# Minibinder design against a Cohnella ginsengisoli protein

The target was the putative collagen-binding domain-containing protein from Cohnella ginsengisoli, possibly a single domain of it.

Target sequence: MRHLKALIESRPYLSLAPAQELLASNLTGASYRVAARGDGYAYIYCPSGLYVEADGDVIPASSVEASWYDPRTGARTPAGIRDASGKLRYDAPSSGRGCDWVLTLEWTD

Starting binder: SEEEEELVEAVEEAKEEYEEAMEEGDEDEALRALIFFFFNIVEFKDFVKKNGASEEAREFLERMIRLLEKFLERD

Predicted structure:
């Protein structure tokens, strides 16, 4: 759990609020995505990997930086900086049982 | 309120799922349950902030945040 702790405590997590509006679409069942955001960042949990379709129009900035965090290993995989408009698709580095990923979105205004 | 009760139940269910997974040694389920426990606490905390809360609800939230921190200290 130390890698999950490291992610959560890297920012003031007690200021987070639910942010399902960041999701342009969602998946169902065991693959359901949950999202939370704070000031200038968001976490989107992806059980079993797959992908996220984020709504860039919801992000209060012109651009957004994304990375994938593996809560099992602490590995971060950059997913790029993109214009925060329209549907933004991010594909997790791996998918399937045991492939948990947290998509981290960061922006500044 | 019914919404408050639903959010409390969601937090408790994720906590119980984590505890059961740990007892069974199911590390995959334990991680998933702990992540949902975290997100459910975020949702409940936001509800309390926006709607106010009884002393019991605030005490419950504080206890769950302390449990979350305890669970995160495990490897």
């Amino acid at each position: 759990m130390r890698h999950l702790k490291a992610l959560i405590e890297s920012r003031p997590y007690l200021s987070l609020a639910p942010a399902q509006e960041l999701l342009a679409s969602n998946l169902t069942g065991a693959s359901y995505r949950v999202a939370a955001r704070g000031d200038g960042y968001a976490y989107i949990y992806c059980p079993s990997g797959l992908y996220v379709e984020a709504d860039g129009d919801v992000i209060p900035a012109s651009s957004v930086e994304a990375s994938w965090y593996d809560p099992r290993t602490g590995a971060r995989t950059p997913a790029g900086i993109r214009d925060a408009s329209g549907k933004l698709r991010y594909d997790a580095p791996s998918s399937g049982r045991g492939c948990d990923w947290v998509l981290t979105l960061e922006w500044t205004d | 309120s019914e919404e408050e009760e639903e959010l409390v139940e969601a937090v408790e269910e994720a906590k119980e799922e984590y505890e059961e997974a740990m007892e069974e040694g199911d590390e995959d389920e334990a991680l998933r349950a702990l992540i949902f426990f975290f997100f459910n606490i975020v949702e409940f905390k936001d509800f309390v902030k926006k709607n106010g809360a009884s002393e019991e609800a605030r005490e419950f939230l504080e206890r769950m945040i302390r449990l979350l921190e305890k669970f995160l200290e495990r490897d």

All structures and binding effects described here were predicted, and none were measured.

Design 1. With I35D/F38E, the predicted bond with the target was far weaker than in the parent sequence, here the starting binder. In the binder's second helix, I35 had rested against target L4 and Y45, and F38 against target I8, Y13 and L16. The variant had no reliable bound structure, plausibly because carboxylates are costly to bury against nonpolar side chains.

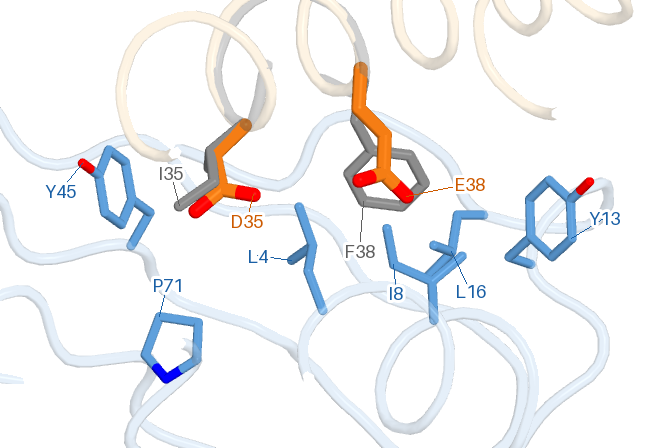
I35D/F38E laid onto the parent's pose near target L4, I8, Y13, L16 and Y45, with old side chains gray, new ones orange and target residues blue. Throughout, dashed lines are the polar contacts of just the one model drawn; the discussion ignores those that don't recur across predictions.

Design 2. Relative to the parent sequence, F38Y/E43N seemed to disfavor complex formation in the model. Binder Y38 kept target I8 and Y13 and hydrogen-bonded to the Y13 backbone, but lost L16. Binder N43 only grazed target P18, where E43 had packed, and binder E73 stopped packing against target K5. The new hydrogen bond apparently did not repay the lost packing.

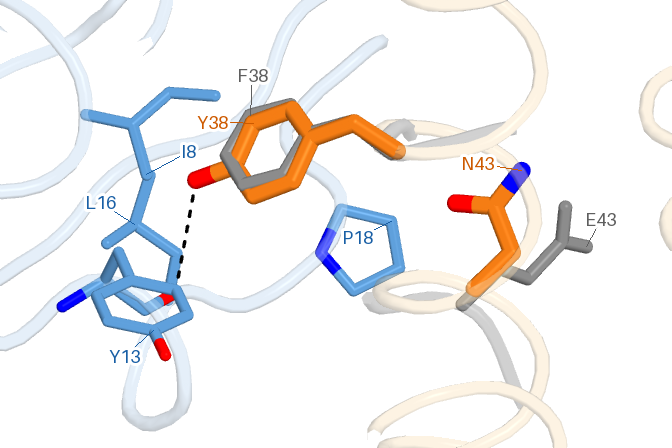
F38Y/E43N with target I8, Y13, L16 and P18.

Design 3. The L34W/L68F variant's predicted affinity probably sank below the parent's. Binder W34 added target K5 and I8 to the leucine's contacts with M1 and L4. In the third helix, F68 packed against target I8 and Y13, where L68 had only brushed Y13. However, binder L72 lost target L4 and I8, and binder F39 lost target Y43, suggesting that the larger rings displaced existing packing.

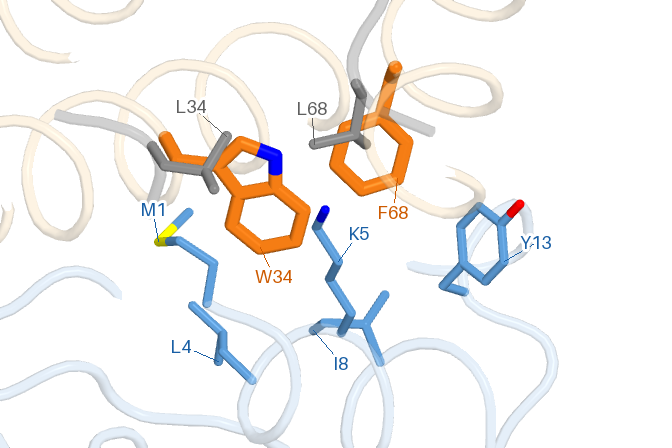
L34W/L68F with target M1, L4, K5, I8 and Y13.

Design 4. The E6R/D75Q variant was expected to bind more tightly than the parent sequence, and it became the new parent. Position 6, in the binder's first helix, had no lasting target contact with either residue. At the binder's C-terminus, Q75 packed against target M1, which D75 had hardly reached. A longer, neutral side chain may have suited the methionine, though both swaps also made this acidic binder less negative.

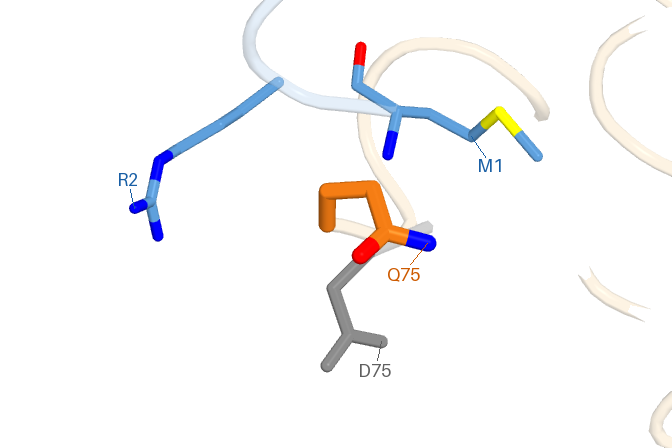
D75Q with target M1 and R2.

Design 5. Of the parent sequence and the D46T/Q75P variant, the better predicted binder was the parent. Binder T46 sat against target P18 as the aspartate had, and binder D28 gained packing against target R72. Binder P75, however, largely gave up the glutamine's contact with target M1. Proline's short, rigid ring was a possible cause, although the threonine could not be excluded.

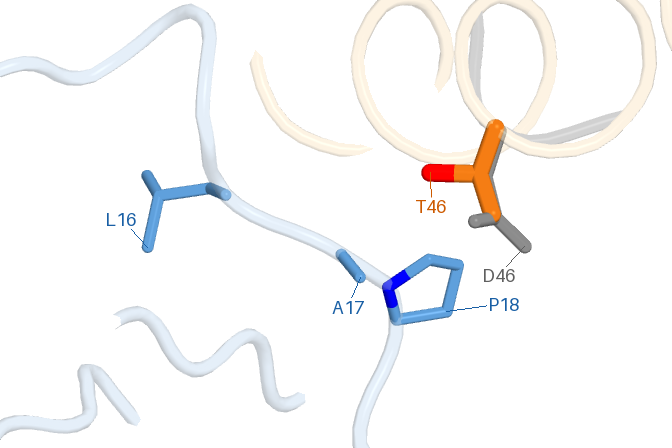
D46T with target L16, A17 and P18.

Design 6. In the I35V/F39I/E69W variant, the modelled bond was far weaker than in the parent sequence, and no dependable pose emerged. Binder F39 had lain across target strand residues V34, A35, A36, Y43 and Y45, with I35 against L4 and Y45, while binder E69 had hydrogen-bonded to target Y13. The smaller side chains probably left gaps, and tryptophan could not replace a carboxylate as a hydrogen-bond acceptor. The swaps' separate effects were unresolved.

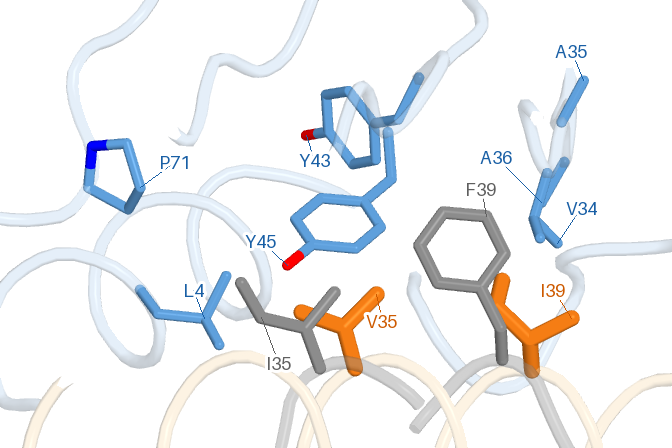
I35V/F39I with target L4, V34, A35, A36, Y43 and Y45.

Design 7. In the prediction, L31F/E43L/E73D seemed to strongly disfavor complex formation relative to the parent sequence. Binder F31 kept target M1, L4 and P71 but traded R72 for D100. Binder L43 sat more closely on target P18, and D73 retained the salt bridge to target K5, still near the like-charged E9. Binder F39 lost target Y43 and binder L72 lost target L4, as in design 3, so extra bulk may again have unsettled the fit.

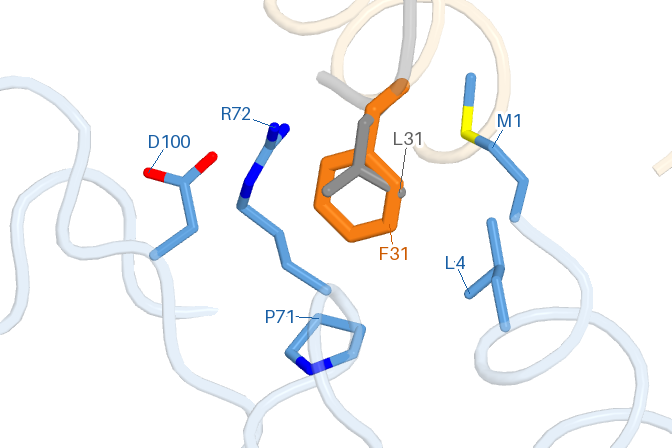
L31F with target M1, L4, P71, R72 and D100.

Design 8. The E27N/F71Y variant's computed affinity probably stayed level with that of the parent, which was retained. Binder E27 and F71 had only skimmed target M1; N27 lost that contact and Y71 remained marginal. Binder E73 lost both its salt bridge to target K5 and its proximity to target E9, so attraction and repulsion may have cancelled.

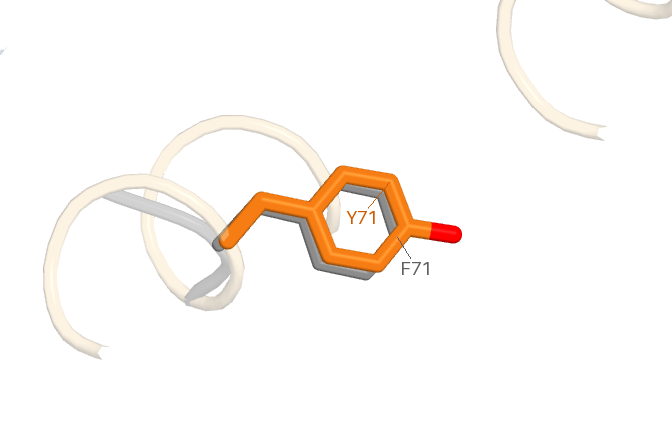
F71Y, with no target residue close enough to be drawn.

Design 9. The D28E/A30F variant was predicted to bind far less tightly than the parent sequence. Binder E28 formed a salt bridge with target R72, which D28 had scarcely met in this parent, and packed against target G98. Binder F30 made a firmer contact with target M1 than alanine had. These added contacts did not explain the loss.

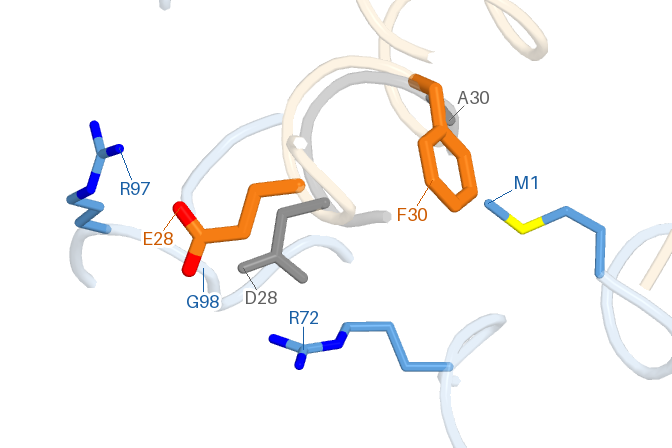
D28E/A30F with target M1, R72, R97 and G98.

Design 10. Between the parent sequence and the F36L/K49E variant, the better predicted binder was the variant, which was carried forward. Binder L36 kept target Y45 but gave up the phenylalanine's contact with V34. Position 49 made no stable target contact as lysine or glutamate. Leucine apparently sufficed beside Y45, but the contacts did not reveal why the pair helped.

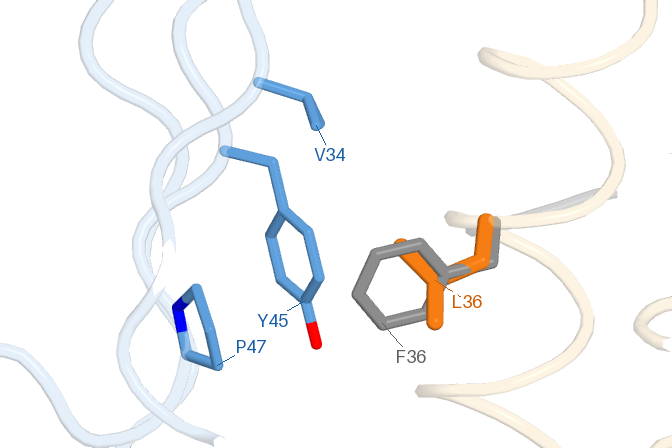
F36L with target V34, Y45 and P47.

Design 11. With L34W/F39V/L68F, the computed bond was far weaker than in the parent sequence. Binder L34 had packed against target L4, F39 had covered the target's strands, and L68 had just reached target Y13. No trustworthy complex was obtained. L34W/L68F had still given a pose in design 3, on an earlier parent, which pointed to the loss of the F39 ring as a likely further cost.

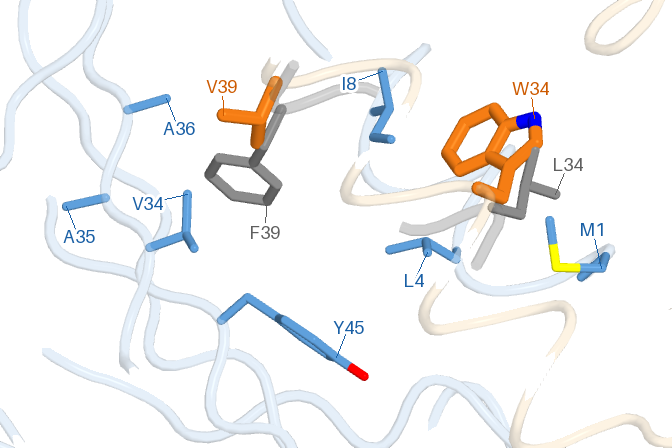
L34W/F39V with target M1, L4, I8, V34, A35, A36 and Y45.

Design 12. Relative to the parent sequence, S1G/D46S/G52N seemed to favor complex formation in the model, and the variant became the parent. Binder loop positions 1 and 52 had no persistent target contact before or after. Binder S46 rested on target P18, as D46 had. A small, uncharged residue may have suited the proline, but the loop swaps could also have contributed indirectly.

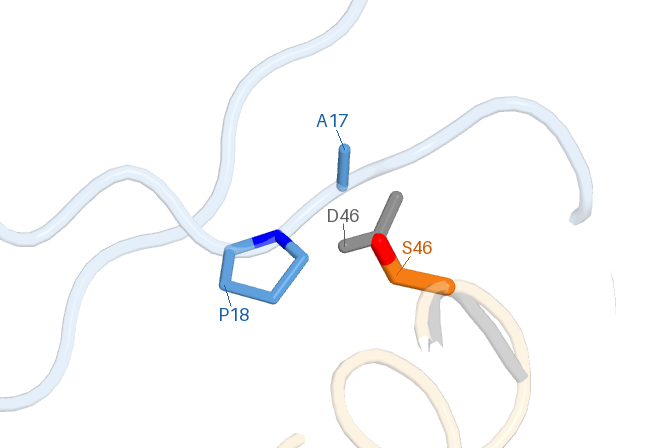
D46S with target A17 and P18.

Design 13. The E43M/F71W variant's predicted affinity probably fell far below the parent's. Binder M43 packed against target P18 just as glutamate had, and neither F71 nor W71 held a contact with the target. The contacts offered no explanation for so large a drop.

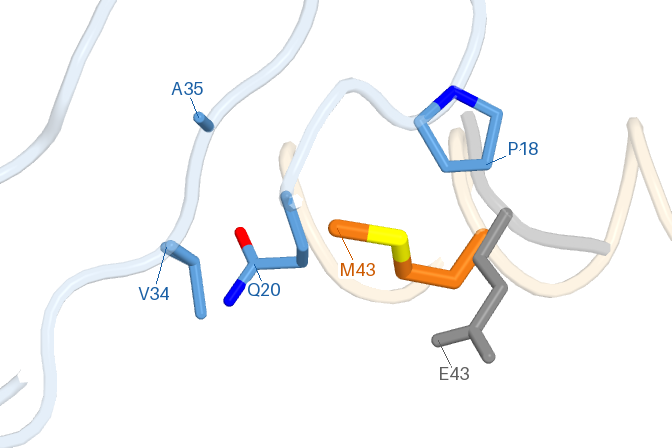
E43M with target P18, Q20, V34 and A35.

Design 14. The L68Q/L72K variant was expected to bind far less tightly than the parent sequence, and it yielded no credible pose. Binder L68 had only fringed target Y13, but L72 had nestled against target helix residues L4, K5 and I8. Lysine there would have brought a positive charge into a nonpolar patch beside K5. Losing both leucines may also have loosened the binder's own fold.

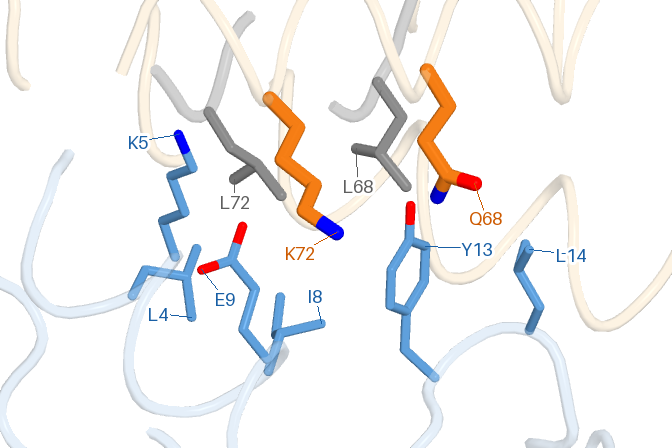
L68Q/L72K with target L4, K5, I8, E9, Y13 and L14.

Design 15. Of the parent sequence and the A30N/L72T variant, the parent was by far the better predicted binder. Binder N30 packed against target M1 more than alanine had. Binder T72 kept only target K5, losing L4 and I8, and binder E73 lost its salt bridge to K5. Together with design 14, this suggested that position 72 needed leucine's reach and nonpolar surface.

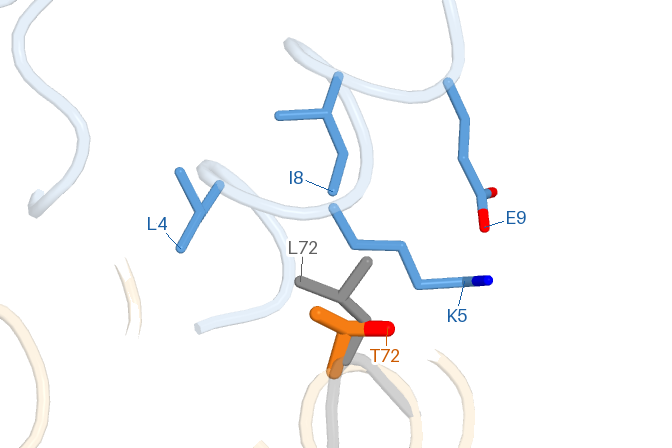
L72T with target L4, K5, I8 and E9.

Design 16. In the R32Y/S46K variant, the predicted bond was weaker than in the parent sequence. Binder Y32 packed against target Y45 and P47, where arginine had made only a glancing contact with Y45. Binder K46 added target A17 to the serine's contact with P18. The broader contacts left the decline unexplained.

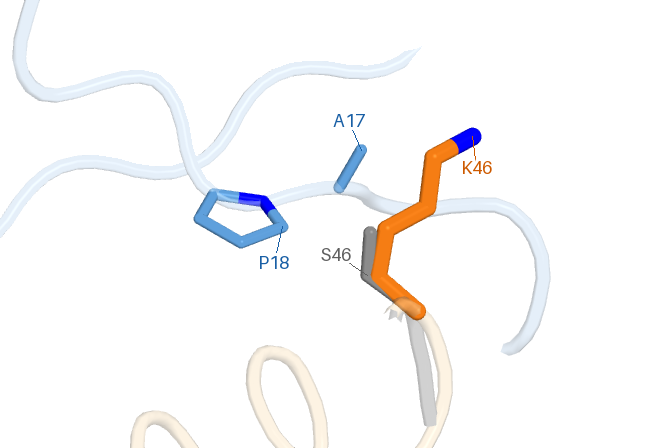
S46K with target A17 and P18.

The best overall was design 12, which carried S1G/E6R/F36L/D46S/K49E/G52N/D75Q. It was predicted to bind far better than the starting binder, with a confidently modelled interface.

Final binder: GEEEERLVEAVEEAKEEYEEAMEEGDEDEALRALILFFFNIVEFKSFVEKNNASEEAREFLERMIRLLEKFLERQ

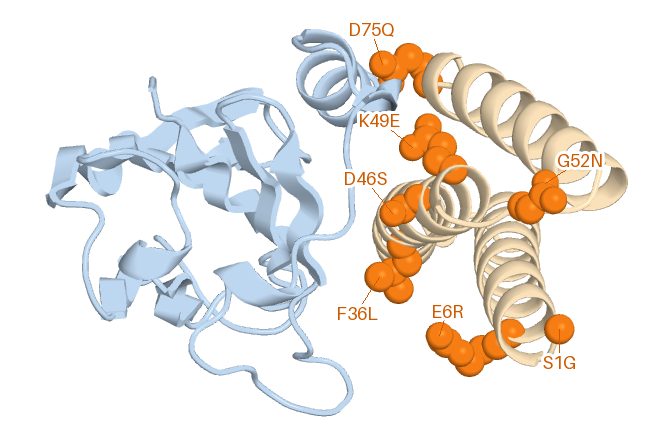
The final complex, with the target pale blue, the binder pale orange and side chains that differ from the start as orange spheres.

The predictions favored a closely fitted, nonpolar face on the binder's second and third helices. Binder F39 supplied an aromatic ring for the target strands around V34, Y43 and Y45, and F38 another for target I8, Y13 and L16. Medium aliphatic side chains at binder L31, L34, I35 and L72 surrounded target L4, with L36 against target Y45. Binder V42 on target L16 and A17, and I65 on target L14, extended this face but were never varied.

The favored rim was polar. Binder D28 and E73 formed salt bridges with target R72 and K5, while binder K45 and E69 hydrogen-bonded to the target's L14 backbone and to Y13. Binder E43 and S46 lay against target P18, and every design that replaced E43 fared worse.

The predictions argued against charge at binder positions 35, 38 and 72, smaller side chains at 39 and 72, and bulky aromatics at 30, 31, 34 and 68. Because every swap came with others, these preferences remained inferences. Added contacts often accompanied weaker predicted binding, whereas the gains came from designs that left the central packing intact and changed its edges or more distant positions.